Scientist: The target is a DUF982 domain-containing protein from Phyllobacteriaceae: MPLKPRQPATAPERIVAVAVRFKGLTVTLPAPARHGDVLHPLHDFTGCVLGGEDQGFLTSTGRFVDRKHAVDIARAAGQIETPRWPPDLYSEDLW

The starting nanobody, numbered sequentially along its chain, is: QVQLVESGGGLVQPGRSLRLSCAASGYIFGTFPMAWYRQAPGKQRELVASIRSDGRTNYADSVKGRFTISRDNGKNTVYLQMNSLKPEDTAVYYCNVVDNSYWGQGTQVTVSS

Structure prediction before any mutation:
Amino acid sequence: MPLKPRQPATAPERIVAVAVRFKGLTVTLPAPARHGDVLHPLHDFTGCVLGGEDQGFLTSTGRFVDRKHAVDIARAAGQIETPRWPPDLYSEDLW
Amino acid sequence: QVQLVESGGGLVQPGRSLRLSCAASGYIFGTFPMAWYRQAPGKQRELVASIRSDGRTNYADSVKGRFTISRDNGKNTVYLQMNSLKPEDTAVYYCNVVDNSYWGQGTQVTVSS
């Protein structure tokens, strides 16, 4: 008995925006925004500097993924072949 | 806000060297790669070299072996040593902190006999 269908739903999960995690919130801006566009005003208002694990992307299903996991999603969706700065995805890989 | 100040460009003869500098100011630089791009008239801007905070570098094929990127730890400053310059290297050179939307005015490099 097959365990899964031949492929996932009609649209595979893909990377759609830059995002960061901040105090339990996901803060995001749509493409073509870059992480600096989120991180600079966040720092200006709060004084916080977020580490790499809190920097990532929003996916088409609405979840946050960090830069490393985002590589796998973007590659599987055909958005990239090889990231420019492995093992991490940067917005410059996408737009 | 981020500010990028490129310097070190000039007019030189083929085969000579130049060293470009880029000072980045602002608050978030510890985890981002820094990069040099160039744009010649009528062409698209191209990535020339990049360096990660861990020191890993990448180069465009056209500059490998001639250009060296380096960064000064803790100063958010990147350098591009350009040796054996060719007329094809003529361009405005820009630095950028990866994942940031800000660009400076760049520095002109002209290689002409």
């Amino acid at each position: 008995m097959p365990l899964k269908p031949r492929q996932p739903a009609t649209a595979p999960e893909r990377i759609v925006a830059v995002a960061v995690r901040f105090k339990g919130l996901t803060v995001t801006l749509p493409a073509p925004a870059r992480h600096g566009d989120v991180l600079h005003p966040l720092h200006d208002f709060t004084g916080c500097v977020l580490g790499g694990e809190d920097q990532g992307f929003l996916t088409s299903t609405g979840r946050f993924v960090d830069r490393k996991h985002a590589v796998d999603i973007a590659r599987a969706a055909g958005q990239i072949e090889t990231p420019r700065w492995p093992p991490d995805l940067y917005s410059e890989d996408l737009w | 806000q981020v500010q990028l100040v490129e310097s070190g460009g000039g007019l030189v003869q083929p085969g000579r060297s130049l060293r470009l500098s880029c000072a980045a100011s602002g608050y978030i630089f510890g985890t981002f790669p820094m990069a040099w791009y160039r744009q010649a008239p009528g062409k698209q801007r191209e990535l020339v070299a990049s360096i990660r905070s861990d020191g890993r570098t990448n180069y465009a094929d056209s500059v490998k072996g001639r250009f060296t990127i380096s960064r000064d730890n803790g100063k958010n400053t990147v350098y591009l040593q350009m040796n054996s310059l060719k007329p094809e290297d003529t361009a405005v050179y820009y630095c950028n902190v990866v994942d940031n939307s800000y660009w400076g005015q760049g520095t002109q490099v002209t290689v002409s006999s």

Colleague: All structures and binding outcomes here are predicted, not measured.

Scientist: What are the replacements F32Y and S50L together likely to do to binding?

Colleague: Likely diminish it greatly. In the starting design, our current lead, F32 in CDR1 rests against target L39, and S50 in CDR2 hydrogen-bonds to target W85. Leucine cannot make that bond, and tyrosine adds a hydroxyl near a nonpolar partner. The candidate has no reliable pose, and either change could be responsible.

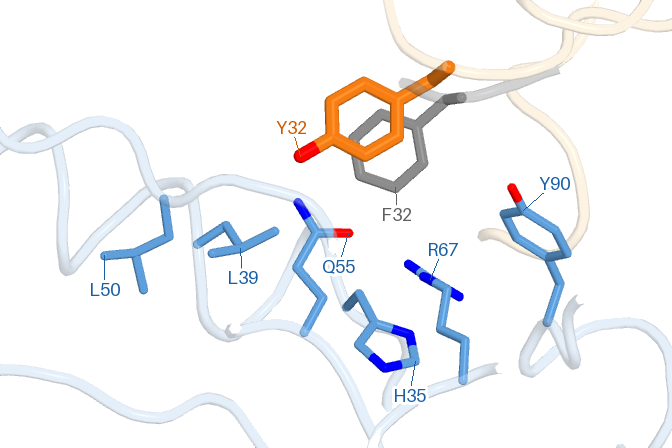
F32Y overlaid on the lead's pose near target L39 and Y90, with the old side chain gray, the new orange and target residues blue. Throughout, dashed lines are the polar contacts of just the one model drawn; a bond that most other predictions lack is treated as absent in the text.

Scientist: Suppose T31F and S101Y were introduced. What would happen to binding?

Colleague: It would probably weaken. In CDR1, F31 reaches target L39 and V49, improving on threonine's glancing contact. But in CDR3, Y101 loses serine's hydrogen bond to target D37, and binder P33 and R52 stop packing against target W85. The new nonpolar contact apparently doesn't cover the losses.

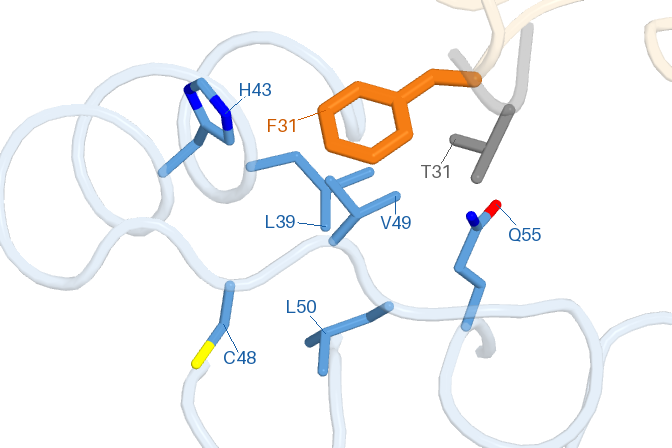
T31F near target L39 and V49, with the old binder overlaid on the new pose.

Scientist: After D99N and S101E, how well does the nanobody bind?

Colleague: Probably far less well, with no dependable placement. D99 in CDR3 forms a salt bridge with target R67 and hydrogen-bonds to target H35 and S91. Asparagine keeps the shape but drops the charge, while E101 would put an acid beside target D37. Either could hurt.

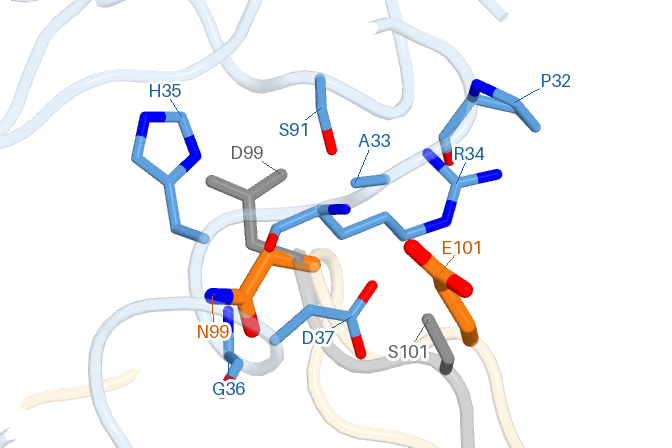
D99N and S101E overlaid on the lead's pose near target H35, D37 and S91.

Scientist: What's Y27R likely to do?

Colleague: Likely very little. Arginine lies against target H43 as the CDR1 tyrosine does, so an aromatic ring seems unnecessary there. We keep the current lead.

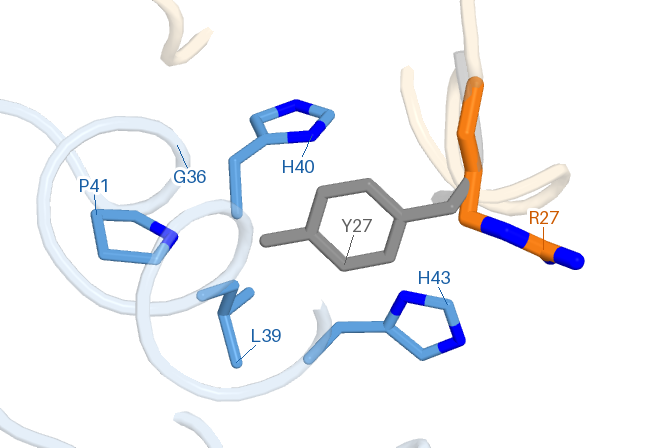
Y27R near target H40 and H43.

Scientist: Suppose we introduce N58V and D99F?

Colleague: Binding would probably weaken drastically, and no convincing complex emerges. Valine cannot reproduce the hydrogen bond from N58 in CDR2 to the backbone of target R84. Phenylalanine puts an uncharged ring where aspartate pairs with target R67. Their effects can't be separated.

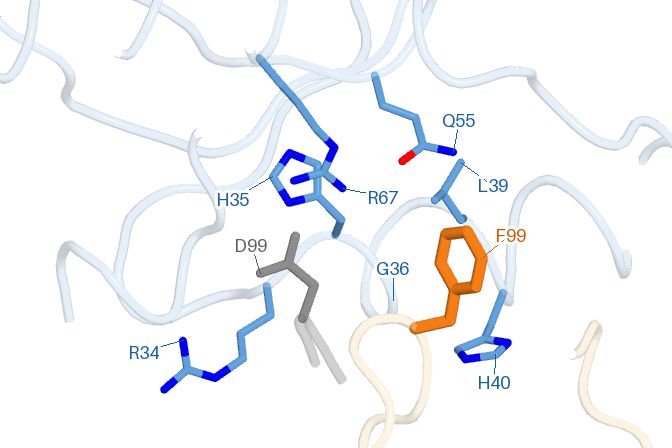
D99F overlaid on the lead's pose near target H35 and R67.

Scientist: How well does it bind after P33W and D99H?

Colleague: Probably much less well. P33 in CDR1 nestles against target W85 and Y90, where tryptophan may be too bulky, and histidine lacks D99's negative charge. With the pose uncertain, both explanations are inferences.

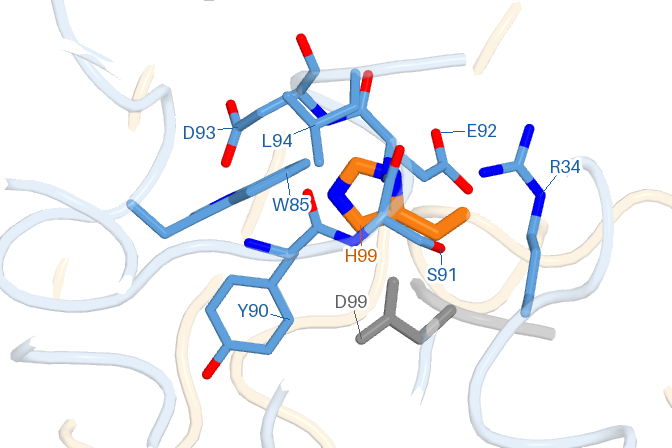
D99H overlaid on the lead's pose near target Y90, S91 and E92.

Scientist: What's D99T alone likely to do?

Colleague: Likely diminish binding sharply, leaving no trustworthy pose. This candidate isolates position 99. Threonine is small and can hydrogen-bond, but cannot form the salt bridge to target R67, so polarity alone seems insufficient.

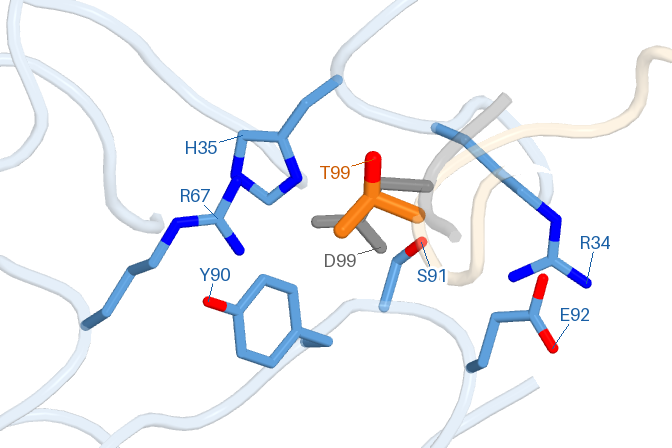
D99T overlaid on the lead's pose near target H35, R67 and S91.

Scientist: Suppose it were D99Q instead?

Colleague: Binding would probably fall steeply, again without a settled pose. Glutamine offers hydrogen-bonding groups to target H35 and S91, but is longer and neutral. The site appears to want aspartate's charge, its compact shape, or both.

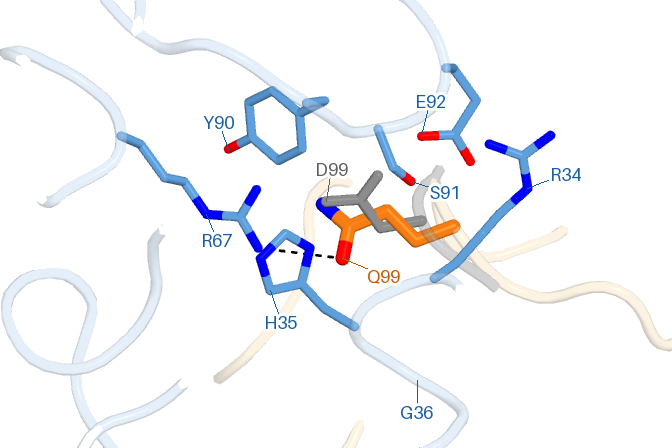
D99Q near target H35, R67 and S91.

Scientist: After V98K, how well does it bind?

Colleague: Probably far less well. V98 in CDR3 sits against target W85, Y90 and E92. Lysine might seem a partner for that glutamate, but no reliable complex is predicted. A long, charged chain may fit poorly against the aromatic rings.

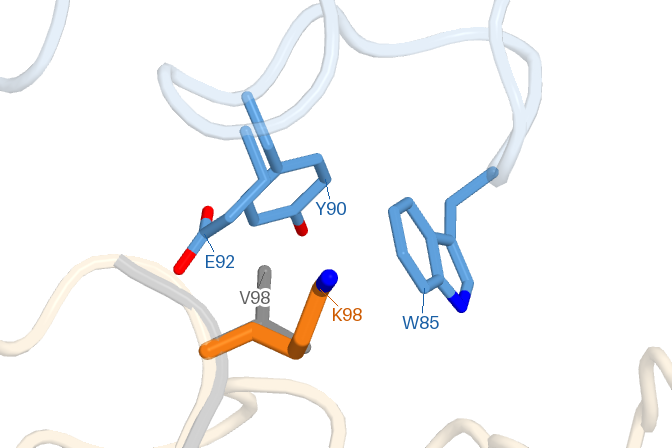
V98K near target W85, Y90 and E92.

Scientist: What's Y27S likely to do to binding?

Colleague: Likely next to nothing. Serine trades tyrosine's packing against target H43 for a hydrogen bond, and binder I28 settles against target H40 and H43. These gains may offset contacts lost with target W85 and E92. The current lead stays.

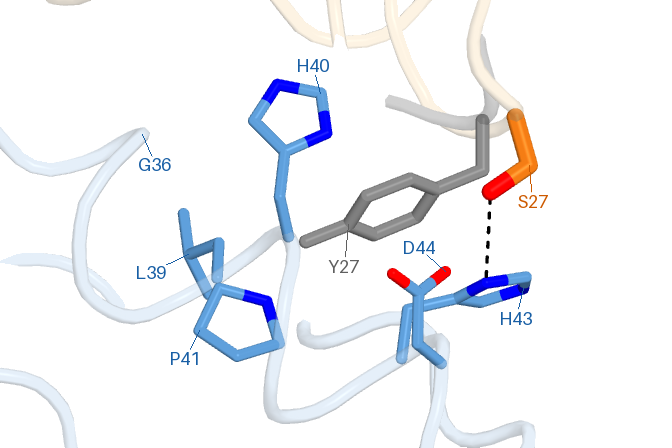
Y27S near target H40, H43 and D44.

Scientist: Suppose F32P were introduced?

Colleague: Probably little change at all. Proline gives up phenylalanine's contact with target L39 and only grazes target Y90, suggesting that the L39 contact is dispensable. It isn't carried forward.

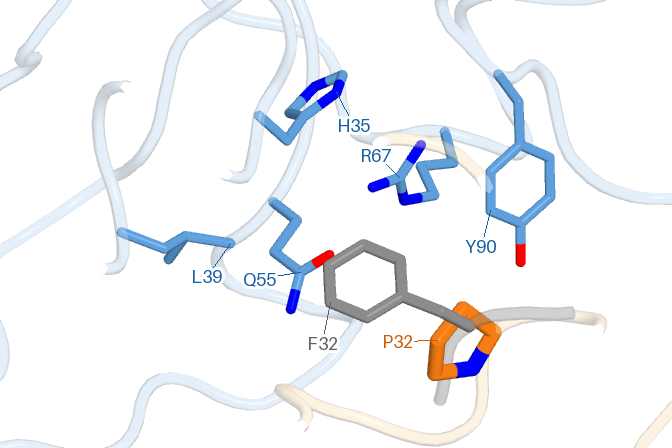
F32P near target L39 and Y90.

Scientist: How well does it bind with Y27S and V98W together?

Colleague: Probably less well than before. W98 keeps valine's partners and adds target R84, while S27 just brushes target H43. However, binder Y37, S50 and R52 lose hydrogen bonds to target E92, W85 and the P86 backbone, respectively. Since Y27S alone is about neutral, tryptophan's bulk is the likelier cause.

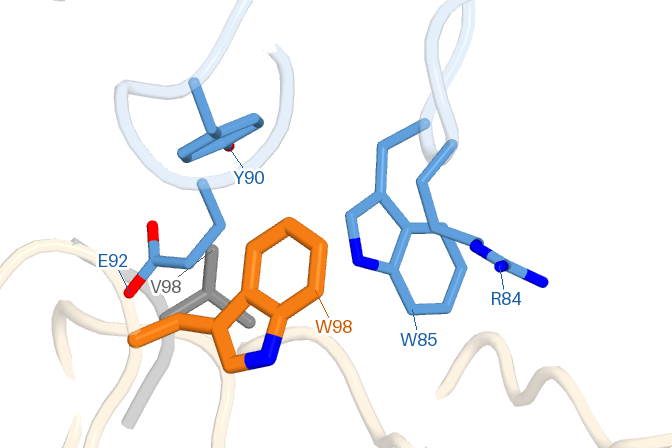
V98W near target R84, W85, Y90 and E92.

Scientist: What's R56Q likely to do?

Colleague: Likely nothing much. R56 in CDR2 hydrogen-bonds to the backbone of target P86, which glutamine scarcely reaches. That bond seems to contribute little, and the current lead stands.

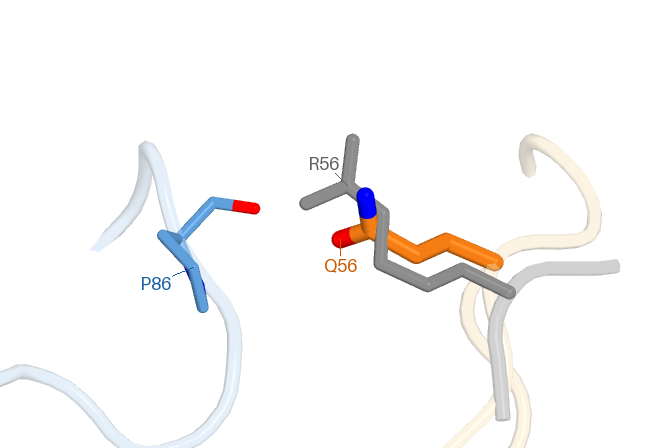
R56Q near target P86.

Scientist: Suppose N96D and D99Y were introduced together?

Colleague: Binding would probably weaken severely, with no credible placement. N96 in CDR3 lies at the fringe of target E92, which an aspartate could repel. Tyrosine at 99 meanwhile removes the charge partner of target R67. This candidate can't distinguish the two effects.

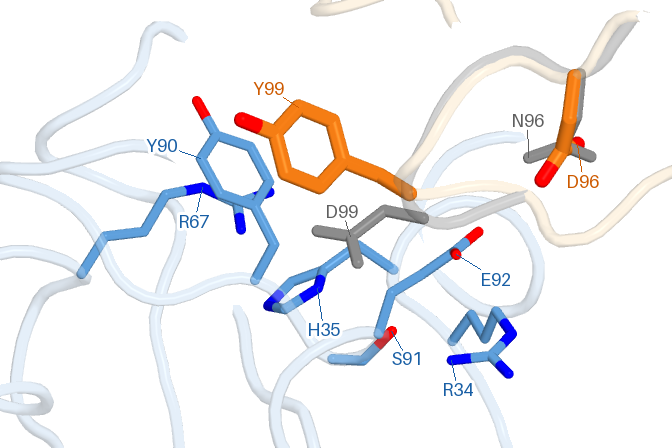
N96D and D99Y overlaid on the lead's pose near target R67 and E92.

Scientist: After R52K, how well does it bind?

Colleague: Probably better than before, so this becomes the current lead. In CDR2, lysine preserves arginine's packing against target W85 and its salt bridge with target D88, but drops the hydrogen bonds to the target's W85 and P86 backbone. Binder D99 gains hydrogen bonds with target H35 and E92, while other contacts go. The slimmer side chain may let the nanobody settle differently, though the contacts don't clearly explain the gain.

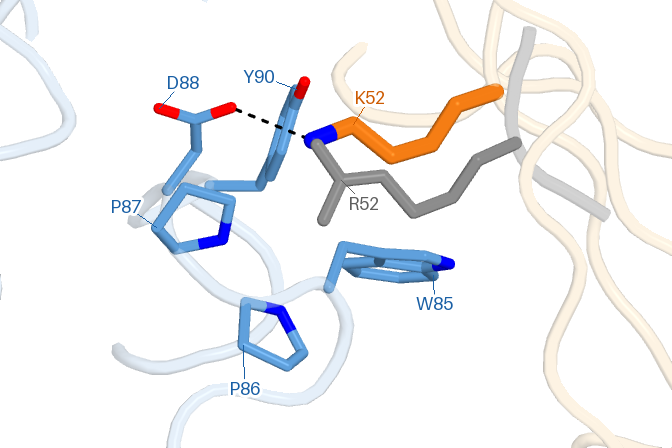
R52K near target W85, P86 and D88.

Scientist: On that lead, what's D99Y likely to do?

Colleague: Likely diminish binding greatly, leaving the pose unresolved. A large neutral ring presumably cannot replace aspartate's network with target H35, S91 and R67, even without N96D alongside it.

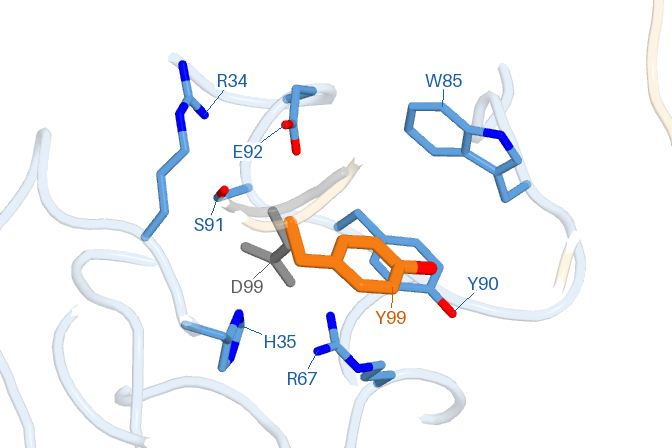
D99Y overlaid on the lead's pose near target H35, R67 and S91.

Scientist: Suppose N100K were introduced?

Colleague: Binding would probably weaken a great deal. N100 in CDR3 hydrogen-bonds to target H40. Lysine is longer and positive, and may suit neither that histidine nor nearby target R34, though no pose is firm enough to tell.

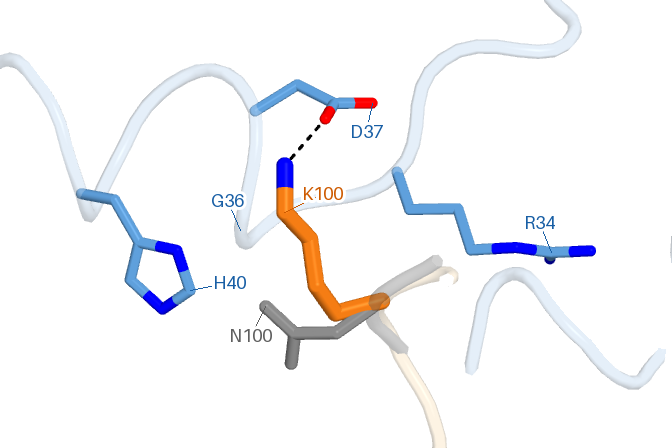
N100K near target R34, D37 and H40.

Scientist: After S50N, how well does it bind?

Colleague: Probably far less well. Yet asparagine still touches and hydrogen-bonds to target W85, as serine does, so the contacts don't explain the drop. Both this and the earlier leucine are larger than serine, hinting at limited room.

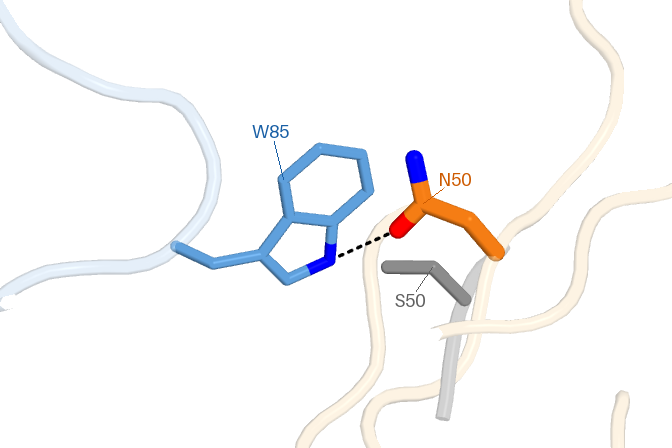
S50N near target W85.

Scientist: What are Y27N and F32L together likely to do?

Colleague: Likely enhance binding, and both are carried forward. In the current lead, Y27 only skims target H40, whereas N27 lies against target H43 and hydrogen-bonds to it. L32 exchanges phenylalanine's contact with target L39 for one with target Y90, a suitable partner for a nonpolar chain. Binder Y37 regains its hydrogen bond to target E92, although K52 loses its salt bridge with target D88. Neither replacement can be credited alone.

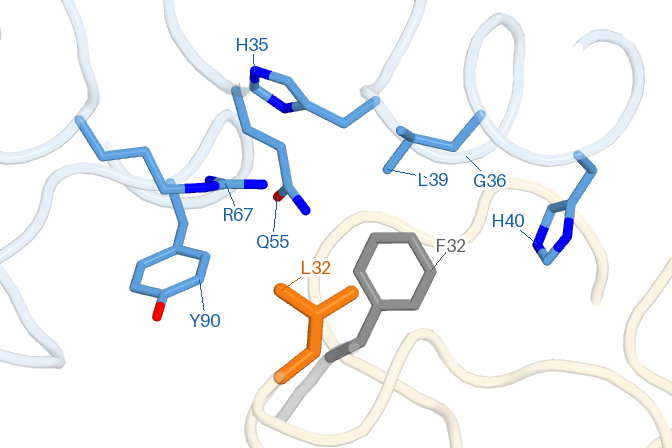
F32L near target L39 and Y90.

Scientist: Which design is best overall?

Colleague: The one carrying Y27N, F32L and R52K. It is predicted to bind far better than the start, with moderate confidence in its interface: QVQLVESGGGLVQPGRSLRLSCAASGNIFGTLPMAWYRQAPGKQRELVASIKSDGRTNYADSVKGRFTISRDNGKNTVYLQMNSLKPEDTAVYYCNVVDNSYWGQGTQVTVSS

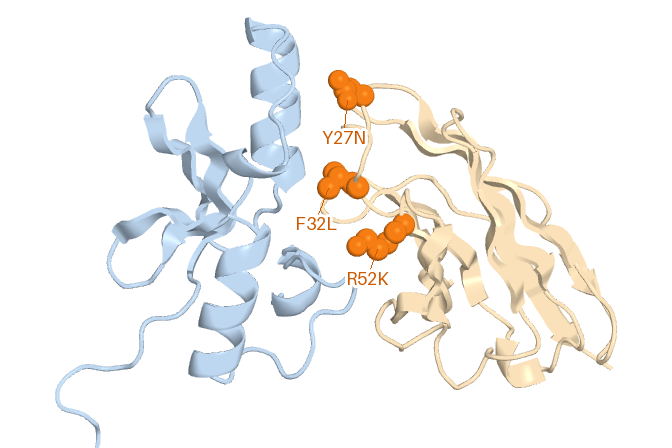
The whole final complex, with the target pale blue, the binder pale orange and the side chains that differ from the start as orange spheres.

Scientist: So what does this target want from a binder?

Colleague: Above all, the predictions favor aspartate at binder position 99, pairing with target R67 and hydrogen-bonding to target H35 and S91. Beside it, they favor short polar residues: N100 for target H40 and S101 for target D37.

Around target W85 and Y90, they favor compact side chains, namely binder P33, V98 and S50, with lysine preferred to arginine at 52. Binder positions 27, 32 and 56 are more forgiving, and the best prediction combines asparagine at 27, facing target H43, with leucine at 32, facing target Y90.

The changes to avoid, by these predictions, are removing the charge at 99, placing lysine at 98 or 100, and enlarging 50 or 98, even when the larger residue keeps or adds contacts.